Client: My target is a DUF1871 domain-containing protein from Acinetobacter: MNTEDKSDFFIHQLHEILLKDWDPKNIQKKPEFEDEYDSYIEDLLDIFAEENASQTQIVELLLYIEDTLSLKPNEKRAVSVADKIWQAFEEFIS

The starting binder is this nanobody: QVQLQESGGGLVQAGGSLRLSCAASGNSISSKVMGWYRQAPGKEREFVAAIFVGGNTNYADSVKGRFTISRDNAKNTVYLQMNSLKPEDTAVYYCASGGRRYWGQGTQVTVSS

Where do they meet?

Consultant: On a mostly helical surface, where the target's Y40, Y64, I65 and T68 lie among the acidic E42, D43, D46, E50 and D67. The nanobody's CDR2 covers much of it, with support from CDR1, CDR3 and the framework. Numbering is sequential along each chain and follows no antibody scheme. All the structures and outcomes here are computed predictions, untested by experiment.

Client: The first candidate is R101L, in CDR3. What happens?

Consultant: R101 only grazes target Q57 and E60. The mutation is predicted to be helpful, so this candidate becomes the parent for further changes. Leucine packs against target E60. Elsewhere, binder V33 reaches target L61, and the binder's M34 backbone and Y37 hydrogen-bond to target Y64 and D67, respectively, while CDR2 gives up some contact. The gain may come from this broader resettling.

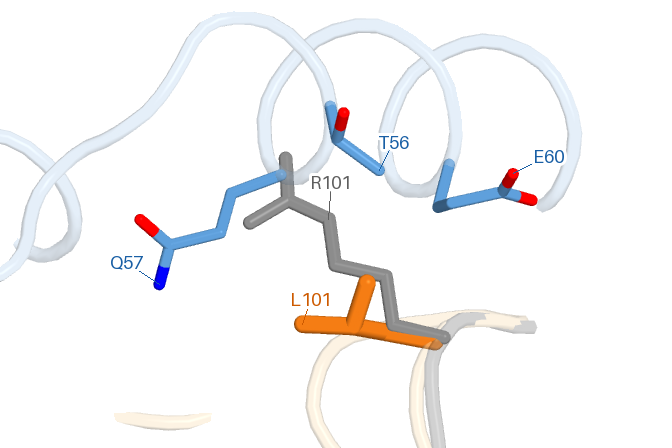
R101L near target T56, Q57 and E60, with the earlier binder overlaid on the new pose, the old side chain gray, the new one orange and target residues blue. Dashes in these pictures mark polar contacts in a single prediction; the text follows the consensus of the predictions, so the two can differ.

Client: What about F52Y, in CDR2?

Consultant: F52 nestles among target Y40, Y64, I65 and T68. Tyrosine is predicted to be very harmful, and the parent stays. No reliable pose emerges, so I can only infer that this largely nonpolar spot has no room or partner for a hydroxyl.

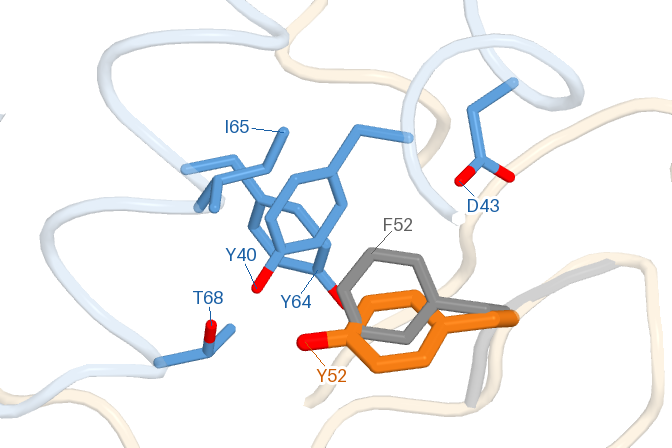
F52Y overlaid on the parent's pose, among target Y40, D43, Y64, I65 and T68.

Client: And V53T/G99M together?

Consultant: V53 in CDR2 rests on target D46, while G99 in CDR3 hardly reaches target E60 and Y64. The pair is predicted to be helpful, and both carry forward. The pose shifts. T53 hydrogen-bonds to target D43 and D46, and M99 lies against target E60, L61 and Y64. Binder Y37 moves its hydrogen bond back to target Y64, and the recent V33 and M34 contacts disappear. A hydroxyl suits carboxylates and methionine suits a nonpolar patch, but this candidate cannot divide the credit.

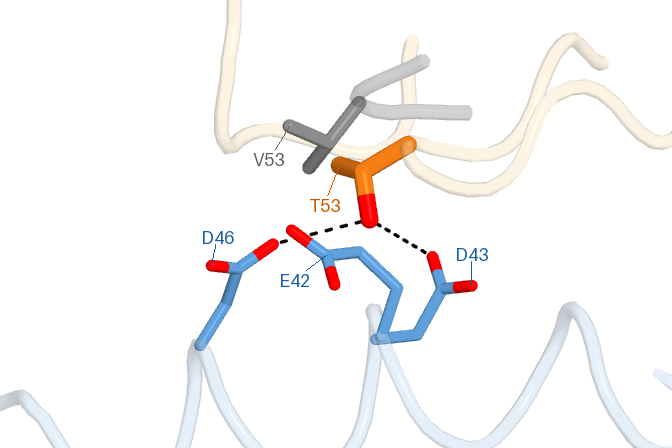
V53T beside target E42, D43 and D46.

Client: How does T53R do?

Consultant: T53 has those hydrogen bonds to target D43 and D46. Replacing it is predicted to be strongly harmful, so threonine stays. Arginine packs along target E42, D43 and D46, keeps the backbone bond to D43 and even forms a salt bridge with D46. Opposite charge apparently cannot replace the close fit of a small hydrogen-bonding side chain.

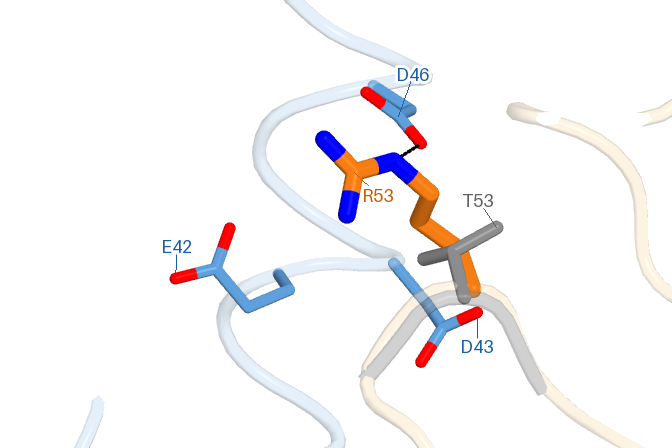
T53R beside target E42, D43 and D46.

Client: What does F52Y do in the current parent?

Consultant: F52 now touches target Y40, D43, Y64 and I65. Again the mutation is predicted to be very harmful, with no trustworthy pose, and is dropped. The same result in both backgrounds suggests that the hydroxyl itself is the problem.

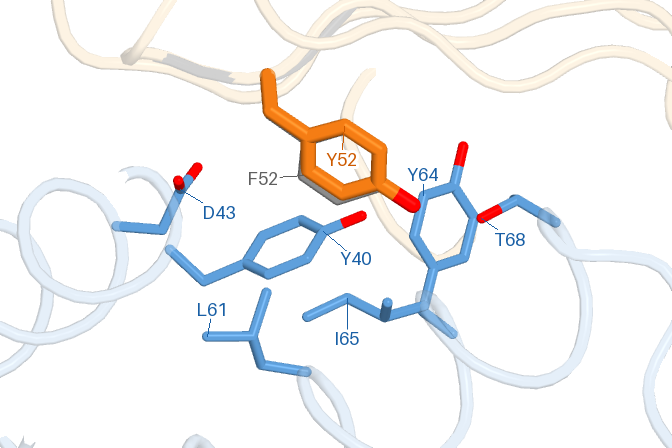
F52Y overlaid on the parent's pose, with target Y40, D43, L61, Y64, I65 and T68.

Client: And Y59T, further along CDR2?

Consultant: Y59 just brushes target T68 and S70. This one is predicted to be harmless but brings no gain, so the parent stands. Threonine still skims T68, and the ring probably contributes little to the interface.

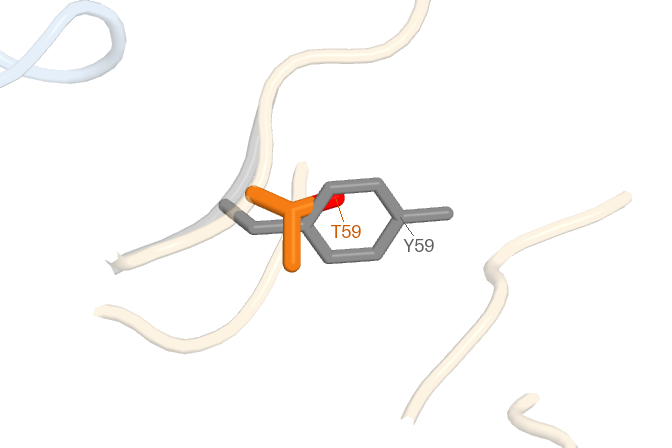
Y59T, with no target residue near enough to be drawn.

Client: What about G54A?

Consultant: G54, in CDR2, has only faint contact with target S39, E42 and D43. Alanine is predicted to be helpful and joins the parent. It packs against target S39 and E42. Binder T53 also settles onto E42, and binder N56 shifts its packing from target Y40 to S39. The methyl group likely fills a small gap and may steady the loop.

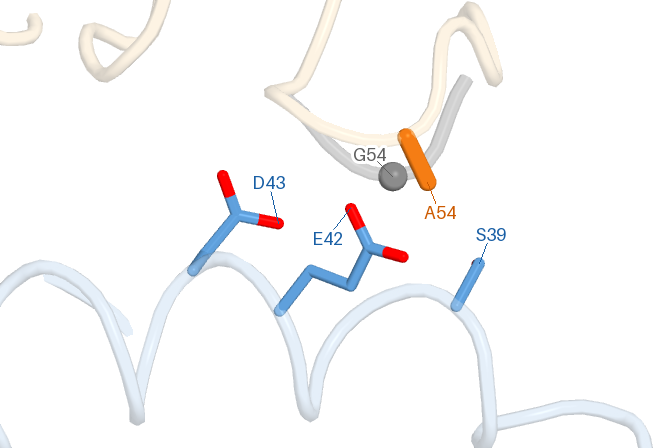
G54A beside target S39, E42 and D43.

Client: How does S31H/A54F fare?

Consultant: S31 in CDR1 scarcely meets target D46, and A54 sits against target S39 and E42. Together the mutations are predicted to be highly harmful, and neither is kept. H31 packs against and hydrogen-bonds to target D46, while F54 keeps alanine's partners. However, binder T53 loses its packing with target E42, and binder N56 trades its hydrogen bond from target S39 to Y40. The large ring may disturb CDR2, though either mutation could be responsible.

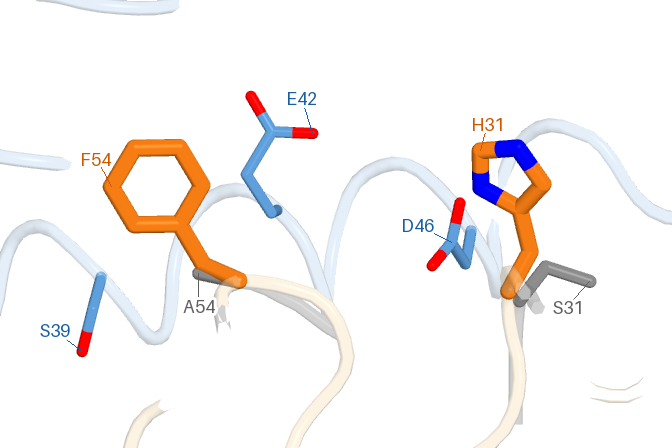
S31H/A54F with target S39, E42 and D46.

Client: And N56F?

Consultant: N56, in CDR2, leans on target S39 and hydrogen-bonds to it. Phenylalanine here is predicted to be very harmful, so asparagine remains. The ring contacts target S39 and Y40 but cannot supply that hydrogen bond, and the salt bridge from binder K32 to target E50 also goes. Added packing seems a poor exchange for these polar links.

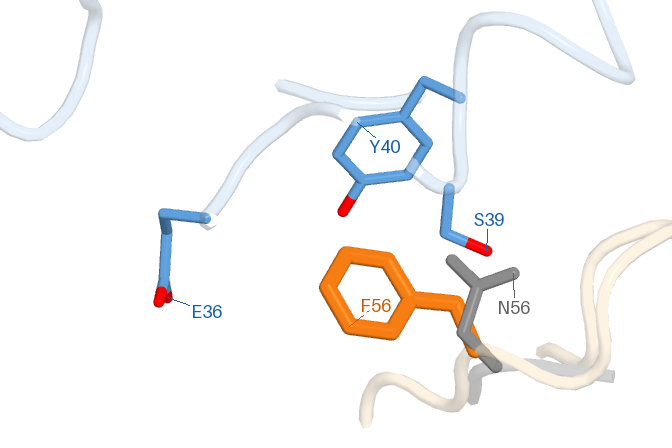
N56F near target E36, S39 and Y40.

Client: What if M99G puts the glycine back?

Consultant: M99 covers target E60, L61 and Y64. The reversal is predicted to be severely harmful, and methionine stays. Glycine retains only a trace of contact with Y64. Binder R100 gains a salt bridge to target E60, but binder A54 and N56 lose some packing. This isolates position 99 and shows that methionine matters in this parent, probably by covering that patch.

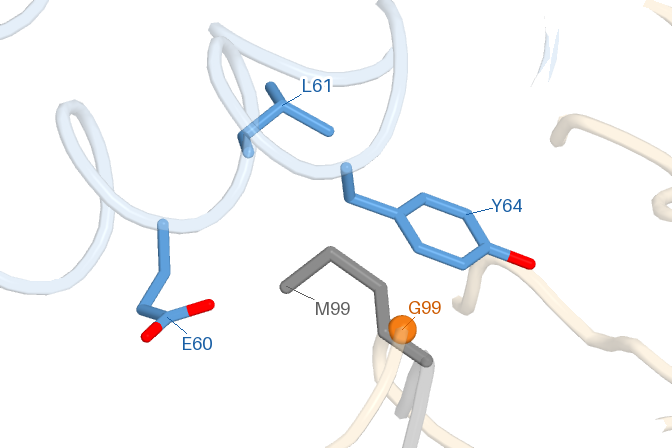
M99G beside target E60, L61 and Y64.

Client: What happens with A50K?

Consultant: Binder A50, at the start of CDR2, lies against target Y64. Lysine is predicted to be very harmful and is not adopted. It forms salt bridges with target D46 and E50, but in a different pose. A long, charged side chain probably cannot fit where alanine does, so those bridges come at the cost of the parent's arrangement.

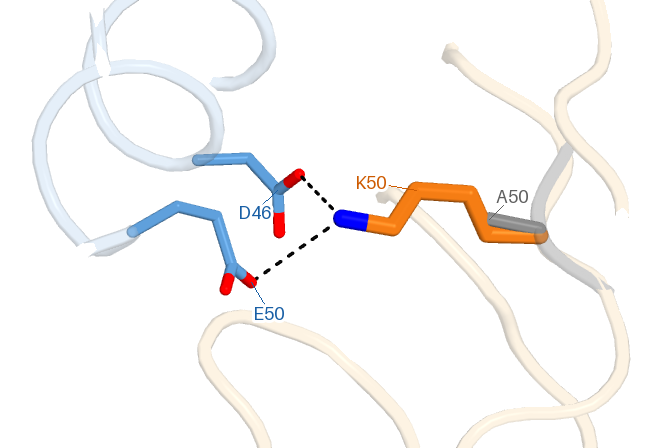
A50K with target D46 and E50, the earlier binder overlaid on the new pose.

Client: And Y59R?

Consultant: Y59 still sits at the fringe of target T68 and S70. Arginine is predicted to be harmless, with no advantage, leaving the parent unchanged. Its contact with both is just as faint, which, like the threonine result, suggests a peripheral position.

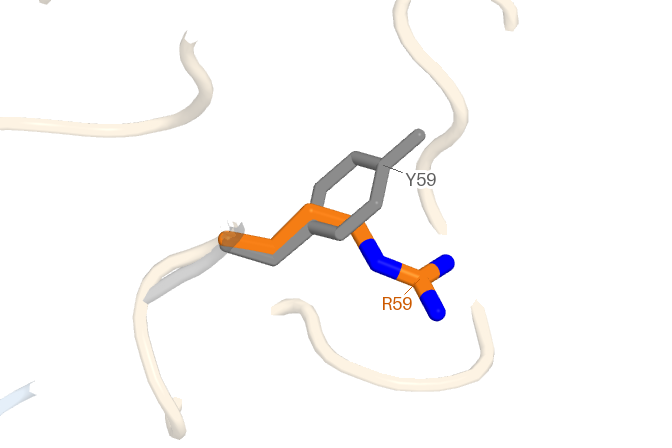
Y59R, with no target residue within drawing range.

Client: How about M99R?

Consultant: Methionine spans target E60, L61 and Y64. The swap is predicted to be harmful, though less so than glycine, and is set aside. Arginine keeps L61 and Y64 but loses the packing with E60 and forms no salt bridge there. Binder T53 gains packing with target D46. Arginine's carbon stem may be a partial substitute for methionine.

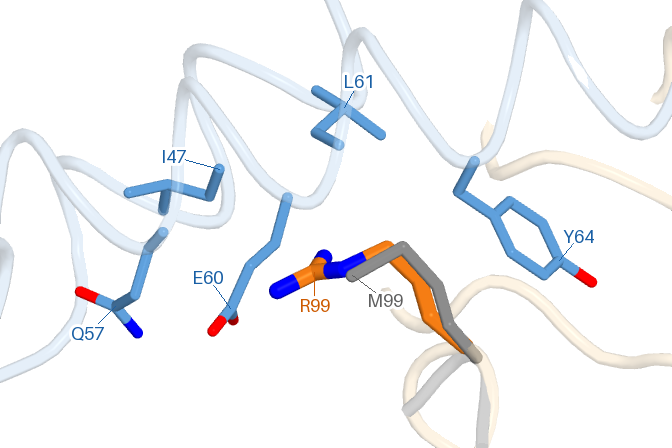
M99R among target I47, Q57, E60, L61 and Y64.

Client: And M99Q?

Consultant: The starting point is again methionine on target E60, L61 and Y64. Glutamine is predicted to be strongly harmful, so M99 remains. It too packs against only L61 and Y64. Since its size is close to methionine's, polarity is the likely problem. The contacts don't explain why it fares worse than arginine.

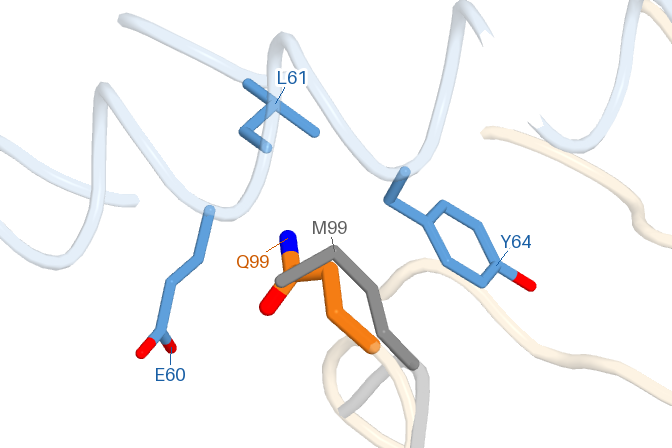
M99Q beside target E60, L61 and Y64.

Client: What does N58S do?

Consultant: N58, in CDR2, hydrogen-bonds to target Y40 and T68 and packs against T68 and L69. Shortening it is predicted to be very harmful, and the parent keeps asparagine. Serine retains only the packing with T68. Although polar, it seems too short to bridge the same partners.

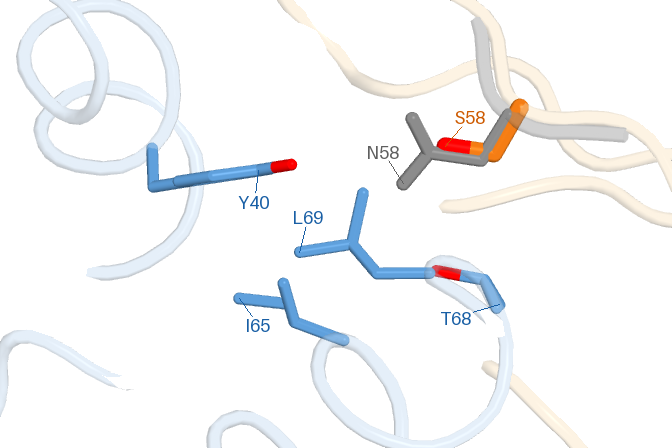
N58S with target Y40, I65, T68 and L69.

Client: And A54T?

Consultant: A54 fits against target S39 and E42. Threonine is predicted to be highly harmful and is not kept. The pose is too uncertain to read contacts from, but a branched side chain may overfill a space that suits a methyl group.

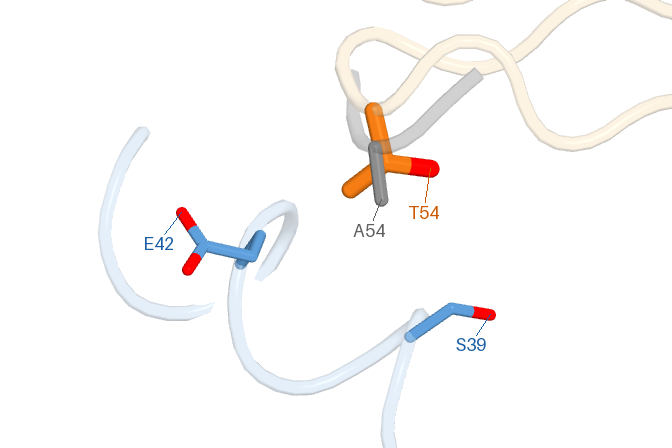
A54T near target S39 and E42.

Client: What about R100N, in CDR3?

Consultant: R100 rests on target Y64 and forms a salt bridge with target D67. The change is predicted to be harmless, about level with the parent, which stays. Asparagine only grazes Y64, the salt bridge is gone, and binder Y37 loses its hydrogen bond to Y64. Those contacts may add little, as is common for salt bridges exposed to water.

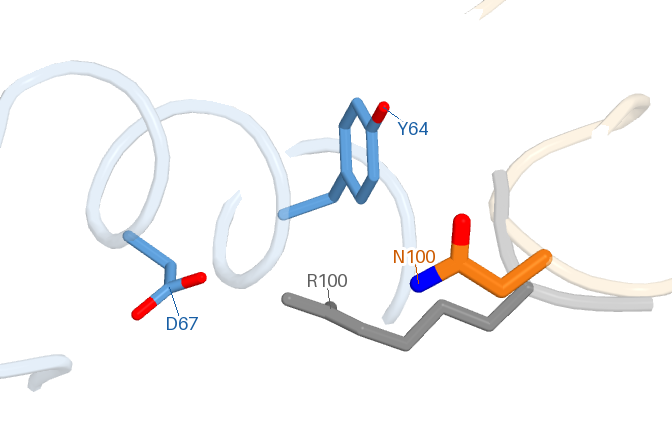
R100N beside target Y64 and D67.

Client: And S31A?

Consultant: S31 makes glancing contact with target D46. Alanine is predicted to be harmless, without improving on the parent, so serine stays. It touches D46 just as lightly, suggesting that the hydroxyl is dispensable.

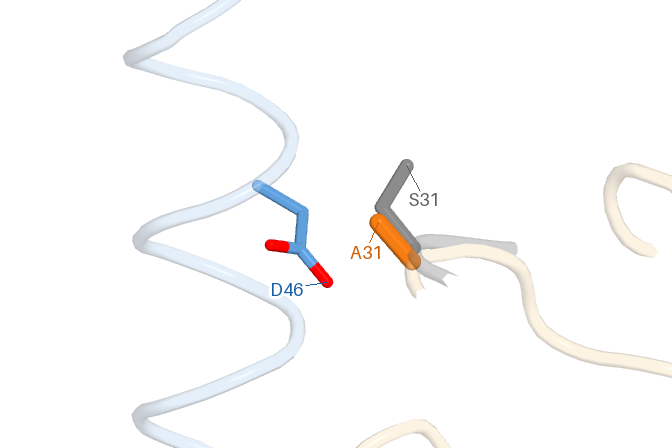
S31A beside target D46.

Client: Which design comes out best overall?

Consultant: The one carrying V53T/G54A/G99M/R101L, which is predicted to be far better than the start and has a confidently modelled interface. Its sequence is: QVQLQESGGGLVQAGGSLRLSCAASGNSISSKVMGWYRQAPGKEREFVAAIFTAGNTNYADSVKGRFTISRDNAKNTVYLQMNSLKPEDTAVYYCASGMRLYWGQGTQVTVSS

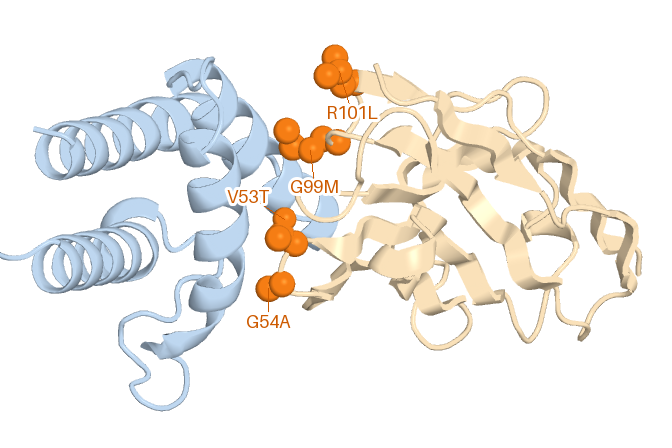
The final complex, with the target pale blue, the binder pale orange and side chains that differ from the start as orange spheres.

Client: So what does this target want from a binder?

Consultant: The predictions favor nonpolar cover around target Y64: phenylalanine at binder position 52, a small residue such as alanine at 50, and methionine at 99, which also reaches target E60 and L61. Nearby, leucine is preferred to arginine at binder position 101.

Around that core, they favor compact CDR2 side chains that fit closely. Threonine at 53 hydrogen-bonds to target D43 and D46, alanine at 54 tucks against target S39 and E42, asparagine at 56 bonds to target S39, and asparagine at 58 links target Y40 and T68. Binder K32, V33, Y37 and F47 also make contact, but no candidate varies them. Binder positions 31, 59 and 100 tolerate the single mutations tried.

The predictions argue against a hydroxyl on the ring at 52, branching and possibly bulk at 54, losing the amide at 56 or 58, and glycine or polar side chains at 99. They also discourage adding positive charge simply because the target is acidic: lysine at 50 and arginine at 53 both gain salt bridges, yet both are predicted to be very harmful.